Scientist: What surface of the target does this antibody cover?

Colleague: The target is a DUF6966 domain-containing protein from Pseudomonadota. The antibody Fv lies across a helical face bearing aromatic and charged side chains, an adjoining loop and nearby strands. The structures and binding effects may be plausible, but all are computed rather than measured.

Scientist: The target sequence is: MGPKTAELIDVLEELAILLESDGDNHWSRWMRKAKTLLQASDYSGITYLRSAYGGMGSFNDLVLGQSSEGGVFFWKPGYKELNDRLDGLRNKAAQLGAQIQRSQAE

The starting antibody is: VH: EVQLVESGGGLVQPGGSLRLSCAASGFAFSFHGMSWVRQAPGKGPEWVANIDKSGGETHYVDSVKGRFTISRDNAKNSLYLQMNSLRAEDTAVYYCARGPRGGPGFAYWGQGTLVTVSS VL: DIQMTQSPSSLSASVGDRVTVTCRASEFISYLLNWYQQKPGKAPKVLIYAADLLESGVPSRFSGSGSGTDFTLTISSLQPEDFATYYCQQYYDDVLTFGQGTKLEIK

The predicted pose of the binder on its target:
């Protein structure tokens, strides 16, 4: 396991925990599946992870901290900080995924 | 709770036009990409079009390119589908859907609005 | 466009049976496949995403498997409420496509 893959596994764990903290089990399970594939040295996990990015309505467009009650939308307290953390981890995972995929193509 | 309510369906002659609307509530509409998905009687669903959160990027299934236009008005929390040069094969229930195109599919659907194209 | 072919087109089974439905993509789609259940008069409902991840609130008797081009939906012990049509759907390509469906009838 290369150092970039090991770093990506750690980033995916942090990302999954953040997503779960806002109740987004859908994307957290996506990230945990990618992590599991990489832990087993299955690099199809990179193609799988990267497919979450770059499409319309993709993981790139996810915004945390949304809530509703009785059909009335509101933002949870602290949603700006939550999304700042999401942006950081999401971007780091994308960068590492791209780097690993490039190294596999060489 | 997320709600999506379609309107504007009806009976139209071949070559005619209709404009579908979808009113959204219960979420930050301007932060989500949106799609139209249709289902002809007795057939499986068919994705028709999607539009990104800003309205700057759109995609269409080949059979509707040049005839249908997806659009949105984020100030009104509304999604639209302008359907021109309608054909019999466009007859379907049209659903408004929220969900990442590259993600976990369409988790939120409206009730649908029926479009019938017949002489 | 990526064509999705489901098999069988329909089947009948008894309560308690194990049911298997397959879906084949015309080209490689990684794990990027959803399974939907649709009951008459209702919009489709996501059961499984990313080939094998169970959507929240879906009973554990539903499971998915596969990657690449060949995918399977399994219901381990069929219940009366599972009478429905099941669709697979790929989202590897910009143009999203569904399979033609598998109608499951309860004997």
């Amino acid at each position: 396991m290369g150092p970039k893959t090991a770093e990506l596994i750690d980033v995916l764990e942090e990302l999954a925990i953040l997503l779960e903290s806002d109740g987004d089990n859908h994307w957290s399970r996506w990230m945990r599946k990618a992590k599991t594939l990489l832990q087993a040295s299955d690099y199809s996990g990179i193609t799988y992870l990267r497919s979450a990015y770059g499409g319309m309505g993709s993981f790139n467009d996810l915004v945390l901290g949304q809530s509703s009650e009785g059909g009335v939308f509101f933002w949870k307290p602290g949603y700006k900080e939550l999304n700042d953390r999401l942006d950081g981890l999401r971007n780091k995972a994308a960068q590492l995924g791209a780097q690993i995929q490039r190294s596999q193509a060489e | 709770e997320v709600q999506l309510v379609e309107s504007g369906g009806g009976l139209v002659q071949p070559g005619g036009s209709l404009r579908l609307s979808c009113a959204a509530s219960g979420f930050a509409f301007s932060f989500h990409g949106m799609s139209w998905v249709r289902q002809a009687p007795g057939k499986g669903p068919e994705w028709v079009a999607n539009i990104d959160k800003s309205g700057g990027e759109t995609h269409y299934v080949d059979s509707v390119k040049g005839r249908f236009t997806i659009s949105r008005d984020n100030a009104k929390n509304s999604l639209y589908l302008q359907m021109n040069s309608l054909r019999a094969e466009d007859t379907a229930v049209y659903y408004c859907a929220r969900g990442p195109r590259g993600g976990p599919g369409f988790a939120y659907w409206g009730q649908g609005t029926l479009v019938t194209v017949s002489s | 466009d990526i064509q999705m072919t489901q098999s069988p087109s329909s089947l009948s089974a008894s309560v308690g049976d194990r049911v298997t439905v397959t879906c084949r993509a015309s080209e490689f789609i990684s794990y990027l496949l959803n399974w939907y259940q649709q009951k008459p008069g209702k919009a489709p409902k996501v059961l499984i995403y990313a080939a094998d991840l169970l959507e929240s609130g879906v009973p554990s008797r539903f499971s998915g498997s596969g990657s690449g081009t060949d995918f399977t939906l399994t219901i381990s012990s069929l219940q009366p409420e599972d009478f429905a049509t099941y669709y697979c759907q790929q989202y590897y390509d910009d143009v999203l496509t569904f399979g033609q469906g598998t109608k499951l009838e309860i004997k």

HC and LC mark the antibody's heavy and light chains, each numbered sequentially. Against this starting baseline, is LC Y31F + LC Y49F a tighter or a looser binder?

Colleague: Much looser, by prediction. In the baseline, LC Y31 in CDR-L1 rests against target K33, L37 and Y48, while framework residue LC Y49 hydrogen-bonds to the backbone of target H26. Phenylalanine keeps each ring but removes its hydroxyl. That may matter, but the variant has no reliable placement, and the two mutations cannot be separated.

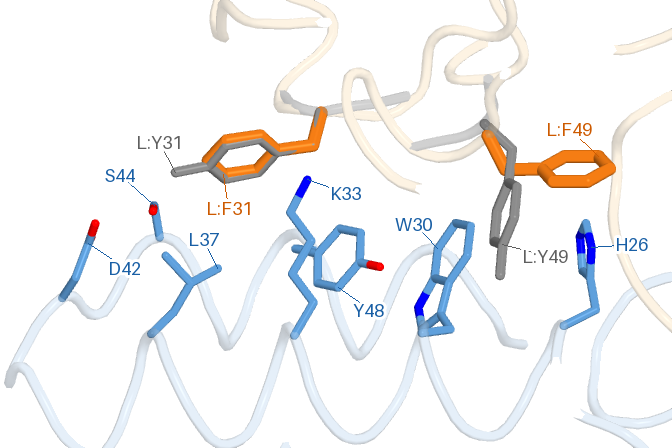
LC Y31F + LC Y49F overlaid on the baseline pose near target H26, K33 and Y48, with old side chains gray, new ones orange and target residues blue. Throughout, dashed lines are the polar contacts of just the one model drawn; the text goes by what most predictions agree on, which may be fewer bonds.

Scientist: What does LC L53Y do to affinity?

Colleague: It sharply reduces predicted affinity. This CDR-L2 leucine lies against target R29 and K33, whose long side chains offer hydrocarbon surface. Tyrosine may be too bulky here, though there is no dependable pose to confirm that.

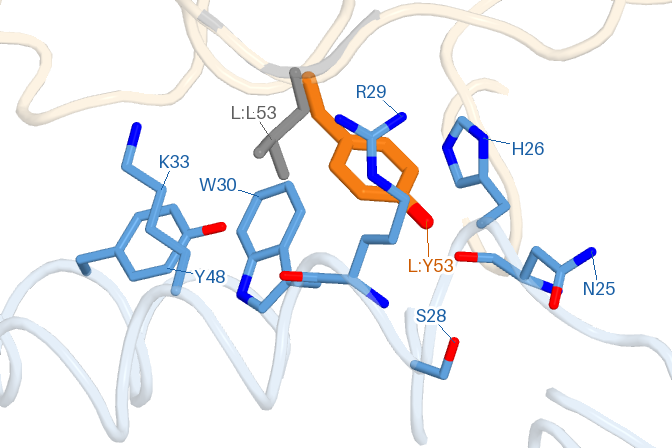
LC L53Y overlaid on the baseline pose near target R29, W30 and K33.

Scientist: HC F31T + HC P100I + HC G102P + LC L53I: good or bad for binding?

Colleague: Bad; computed binding drops steeply. The mutations remove the CDR-H1 ring that meets target V63 and W75, reshape the leucine beside target R29 and K33, and relocate a proline within CDR-H3. No clear pose emerges, and any of them could be responsible.

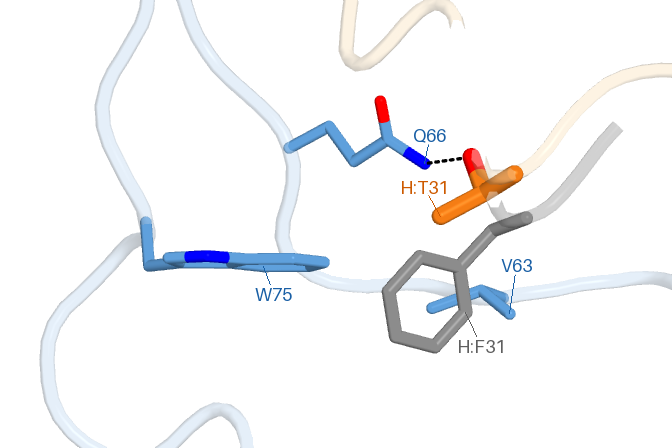
HC F31T with target V63, Q66 and W75.

Scientist: After HC G102I + HC P104M + LC Y31H + LC Y49F, does binding go down?

Colleague: Yes, it is predicted to go far down. HC I102 gains target G54, but HC M104 keeps target H26 and loses W27. LC H31 retains only target Y48, and LC F49 touches target H26 and R29 without the old hydrogen bond. The losses seem to outweigh the gains.

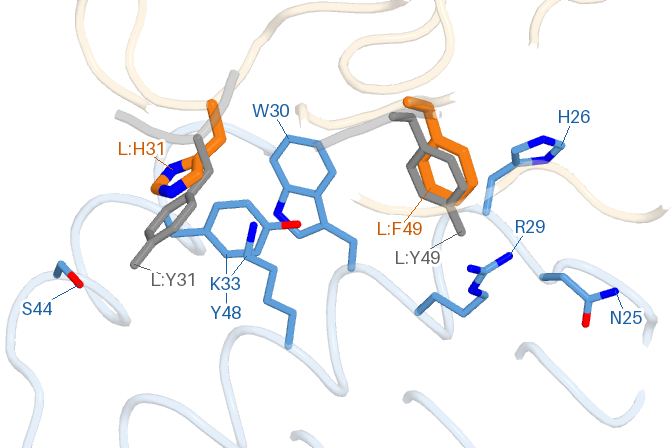
LC Y31H + LC Y49F with target H26, R29 and Y48.

Scientist: Is HC G26R + LC Y31F + LC A51W + LC L53S tighter or looser than the baseline?

Colleague: Far looser, as modelled. HC G26 grazes target S68, G71 and F73, and LC A51 grazes target K33. Both become bulky, while serine removes much of LC L53's nonpolar surface. Crowding and lost packing are plausible, but the variant's position is uncertain.

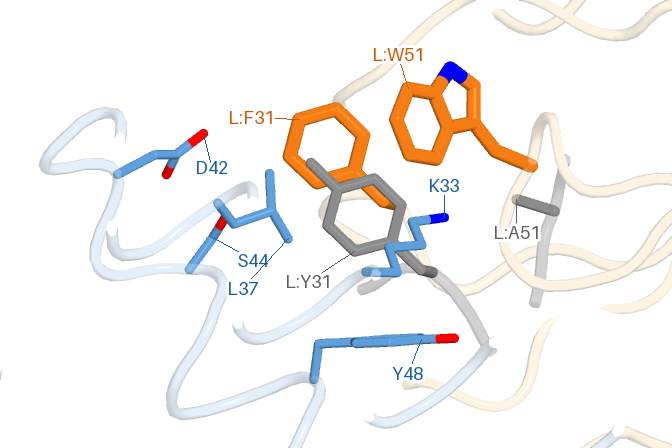
LC Y31F + LC A51W with target K33, L37 and Y48.

Scientist: How does LC Y49N alone affect affinity?

Colleague: It greatly reduces expected affinity. Tyrosine both lies against target H26 and bonds to its backbone. Asparagine can form hydrogen bonds, but is probably too short to do both jobs. With no trustworthy pose, that remains an inference.

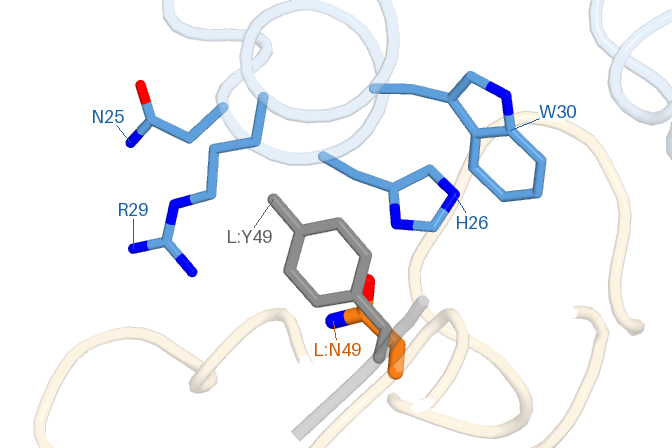
LC Y49N with target N25, H26, R29 and W30.

Scientist: Is LC Y31W a good idea for binding?

Colleague: No, predicted binding falls heavily. Tryptophan is still aromatic, but its larger ring system may not fit where tyrosine meets target K33, L37 and Y48. Its own contacts are unresolved, yet aromatic character alone seems insufficient.

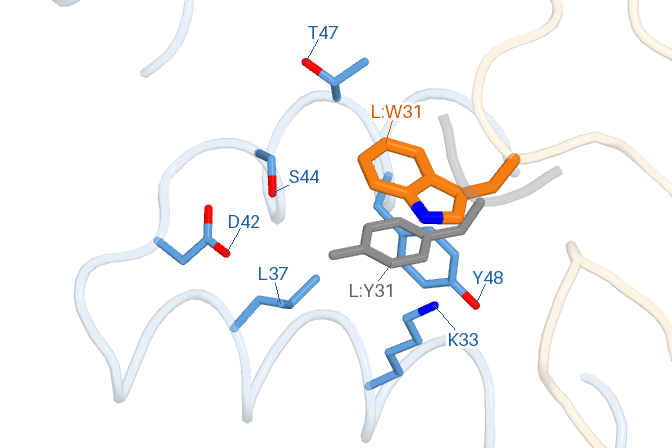
LC Y31W with target K33, L37 and Y48.

Scientist: Does binding fall with HC T58A + HC G103S + LC Y31I + LC Y91R?

Colleague: Yes, a long way in the prediction. The two HC positions start with only glancing contacts. The LC loses two rings, including Y91 of CDR-L3, which leans on target W30. Lost aromatic packing is a reasonable suspect, but no mutation is isolated and no pose is convincing.

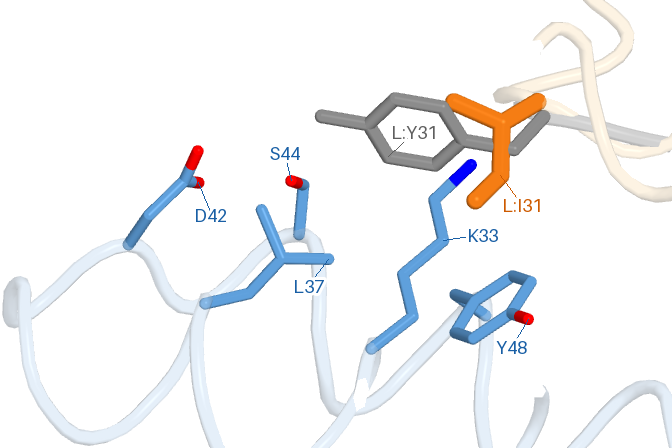
LC Y31I overlaid on the baseline pose near target K33, L37 and Y48.

Scientist: Does HC D52V make a tighter or a looser binder?

Colleague: A much looser one is predicted. HC D52 in CDR-H2 sits against target M56, alongside HC N50 and HC E57. Valine might seem a natural partner for methionine, yet the variant finds no settled placement. Perhaps aspartate's shape or polarity supports the antibody loop.

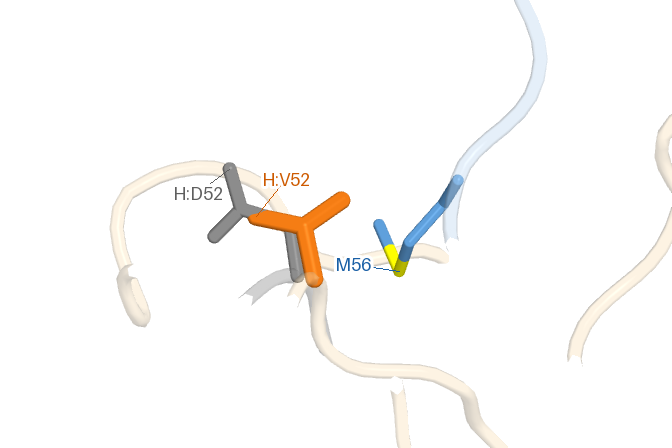
HC D52V overlaid on the baseline pose beside target M56.

Scientist: What does HC G99M + LC Y91W do to affinity?

Colleague: It reduces computed affinity, plainly but less severely. HC M99 reaches target M56 and G57, where glycine has no steady contact. LC W91 keeps target W30 and adds S58, and HC R101 gains target L62. These extra contacts do not explain the decline.

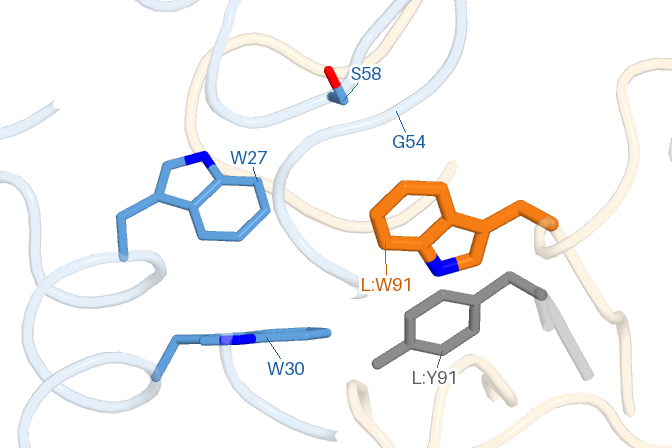
LC Y91W with target W27, W30, G54 and S58.

Scientist: HC R101Y: good or bad for binding?

Colleague: Bad; modelled binding drops sharply. This CDR-H3 arginine only brushes target M56 and G57, and the tyrosine variant cannot be placed reliably. A flexible, positive side chain is lost, but the contacts leave the cause open.

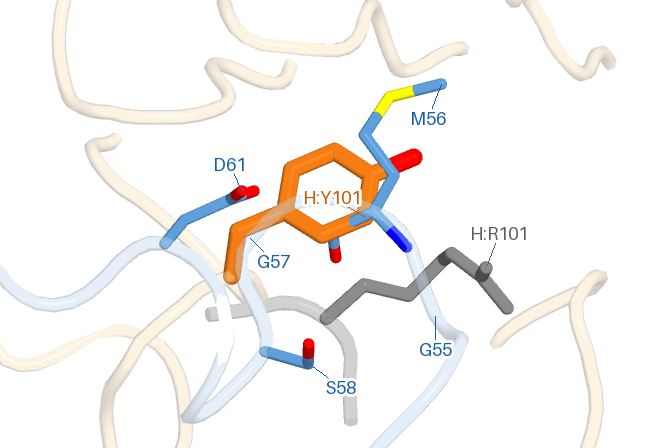
HC R101Y overlaid on the baseline pose near target M56, G57 and D61.

Scientist: After HC A28G + HC G105N, does binding go down?

Colleague: No, predicted binding goes up, and this becomes the baseline. HC G28 keeps its backbone hydrogen bond to target Q66 but gives up packing against F73 and W75. HC N105 only skims target H26.

Elsewhere, HC P100 replaces HC P104 against target H26, and HC R101 gains a salt bridge to target D22 and a hydrogen bond to its backbone. I infer a helpful rearrangement of CDR-H3, without crediting either mutation alone.

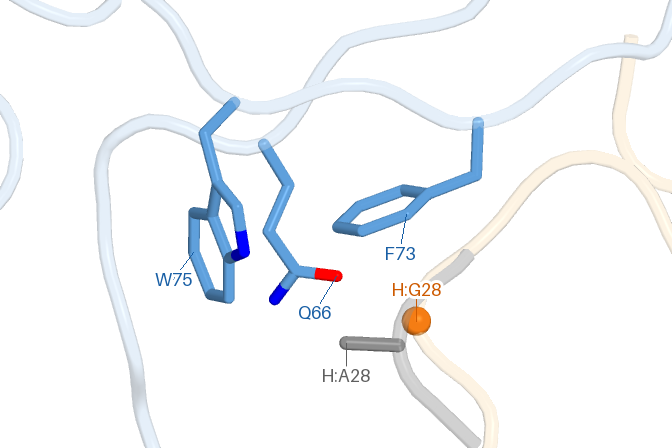
HC A28G with target Q66, F73 and W75.

Scientist: Against that new baseline, is HC P104S tighter or looser?

Colleague: Much looser, by prediction. Proline rests on target W27, whereas serine merely grazes H26. HC P100 also loses target H26, and HC R101 loses both links to target D22. In this version of the loop, the mutation appears to displace its neighbours.

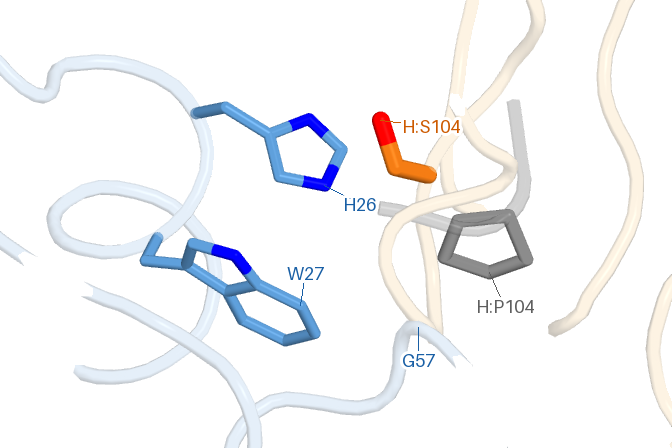
HC P104S with target H26, W27 and G57.

Scientist: What happens to affinity with HC G26N + HC N50H + HC I51L + LC D52W?

Colleague: It is predicted to fall greatly. In the baseline, the HC G26 backbone bonds to target S68 and G71, HC N50 meets target M56 with HC I51 nearby, and LC D52 forms a salt bridge with target K33. Tryptophan cannot keep that charge pair, but without a credible pose the other mutations remain suspects too.

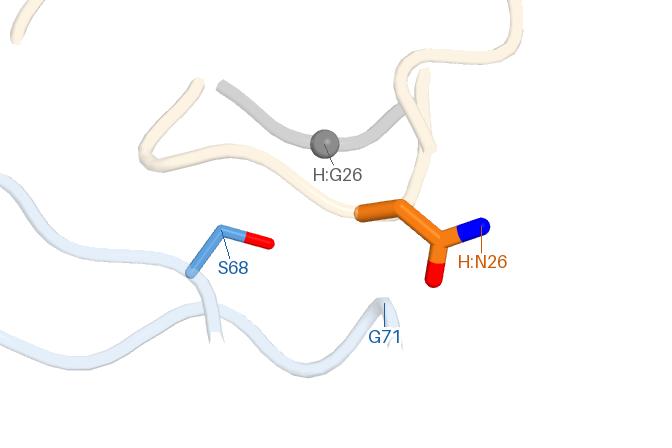
HC G26N with target S68 and G71.

Scientist: Is HC G33T good or bad for binding?

Colleague: Good; predicted affinity rises, and the mutation joins the baseline. Glycine hardly reaches target M56, while threonine gives CDR-H1 a small side chain that settles against it. HC K53 also gains a hydrogen bond to the target D61 backbone, LC D52 gains one to target Y48, and LC Y31 meets target T47.

In exchange, HC F31 loses target V63, HC P104 loses target W27, and HC G103 loses a backbone bond to target G57. Filling space beside the methionine may reseat the whole antibody favorably.

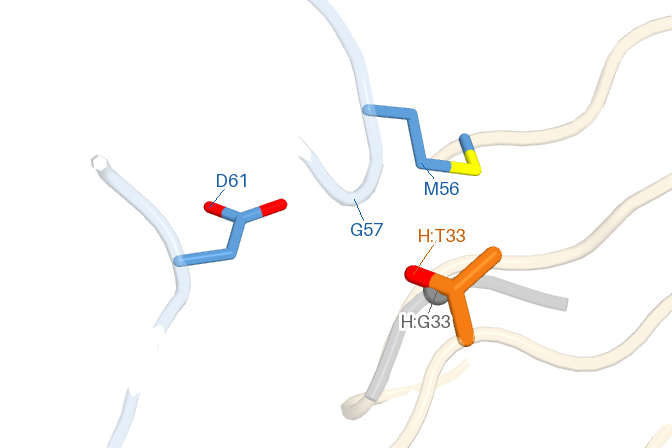
HC G33T with target M56, G57 and D61.

Scientist: Does binding go down with HC P100S + HC G103S + HC P104N + LC I29V?

Colleague: No, computed binding goes up, and all four carry forward. HC S100 keeps target H26. HC S103 lies against target H26 and W27, and HC N104 hydrogen-bonds to the target M56 backbone, both replacing faint contacts. LC V29, like the isoleucine, has no steady target contact.

HC R101 gains packing with target H26 and a backbone hydrogen bond to W27, while losing target L62 and the bond to the D22 backbone. LC Y49 adds a bond to the target N25 backbone. Replacing two prolines may let CDR-H3 fit its polar groups better, though this step isolates no mutation.

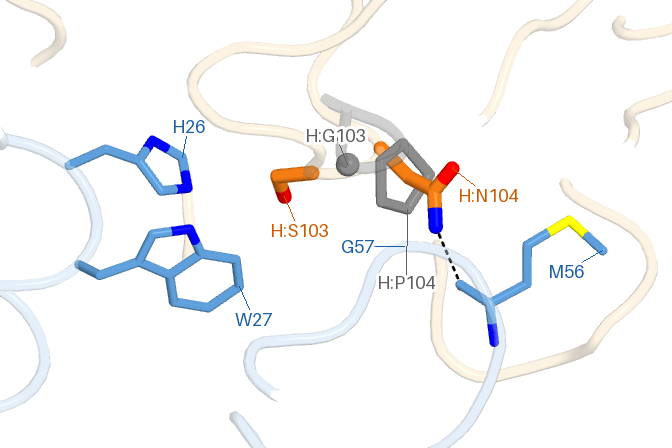
HC G103S + HC P104N with target H26, W27, M56 and G57.

Scientist: Is HC F31L tighter or looser than this baseline?

Colleague: Neither; expected affinity is about the same, so the baseline keeps phenylalanine. Its ring now touches target V63, Q66, F73 and W75. Leucine holds all but V63, and HC R101 regains target L62. A sizeable nonpolar side chain seems sufficient here.

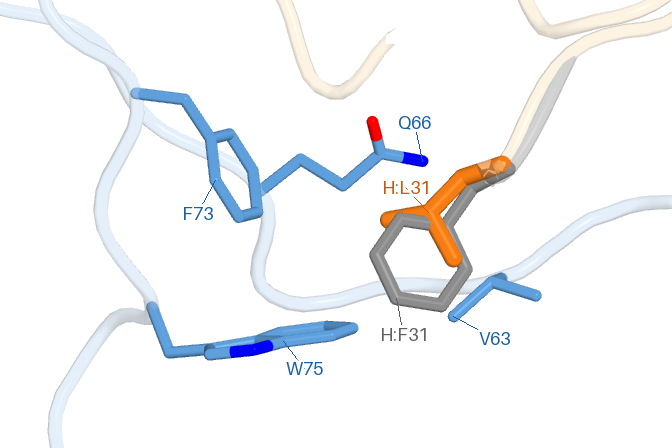
HC F31L with target V63, Q66, F73 and W75.

Scientist: What does LC A50V + LC L53F do to affinity?

Colleague: It strongly reduces predicted affinity. LC V50 keeps target W30 and adds Y48, while LC F53 keeps target R29, W30 and Y48 and adds K33. However, HC R101 loses target H26, LC Y31 loses target T47, and LC Y49 loses its bond to target N25. Extra bulk in CDR-L2 may push neighbouring contacts apart, and the baseline stands.

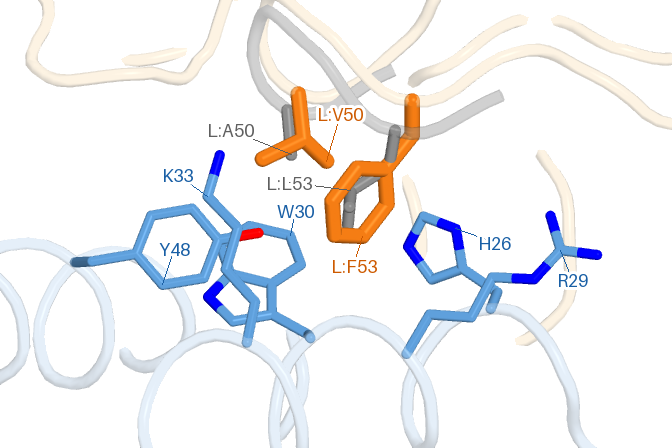
LC A50V + LC L53F with target R29, W30, K33 and Y48.

Scientist: Which design comes out best overall?

Colleague: The one carrying HC A28G + HC G33T + HC P100S + HC G103S + HC P104N + HC G105N + LC I29V. It is predicted to bind far better than the start, with a confidently modelled interface.

Its sequence is: VH: EVQLVESGGGLVQPGGSLRLSCAASGFGFSFHTMSWVRQAPGKGPEWVANIDKSGGETHYVDSVKGRFTISRDNAKNSLYLQMNSLRAEDTAVYYCARGSRGSNNFAYWGQGTLVTVSS VL: DIQMTQSPSSLSASVGDRVTVTCRASEFVSYLLNWYQQKPGKAPKVLIYAADLLESGVPSRFSGSGSGTDFTLTISSLQPEDFATYYCQQYYDDVLTFGQGTKLEIK

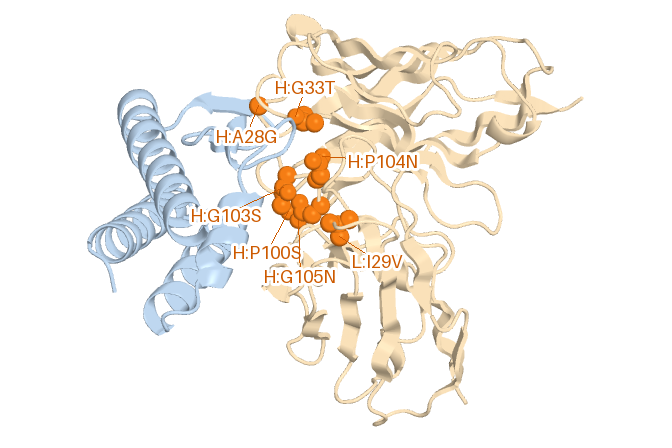
The whole final complex, with the target pale blue, the antibody pale orange and side chains that differ from the start as orange spheres.

Scientist: So what does this target want from a binder?

Colleague: On the helical face, the predictions favor the original LC side chains. Tyrosines suit LC 31 against target T47 and Y48, LC 49 against target N25, H26 and W30, and LC 91 against target W30. Modest nonpolar residues, LC L32, A50 and L53, also surround that tryptophan, and acidic LC D52 pairs with target K33.

Around target M56, they favor polar side chains that also pack: HC T33, N50, D52 and E57, with the threonine hydrogen-bonding to target D61. The target's strands take a sizeable hydrophobe at HC 31, either phenylalanine or leucine, while the HC G26 backbone bonds to target S68 and G71.

In CDR-H3, the favored arrangement pairs HC R101 with acidic target D22 and D24, puts small serines beside target H26 and W27, and bonds HC N104 to the target M56 backbone. Those serines and that asparagine are supported only as a group.

The predictions argue against enlarging the CDR-L2 side chains, replacing the contacting LC tyrosines, or giving up HC D52 or HC R101, although some of that evidence comes from combined mutations. Added contact alone is a poor guide, so judge each mutation by what happens across the whole interface.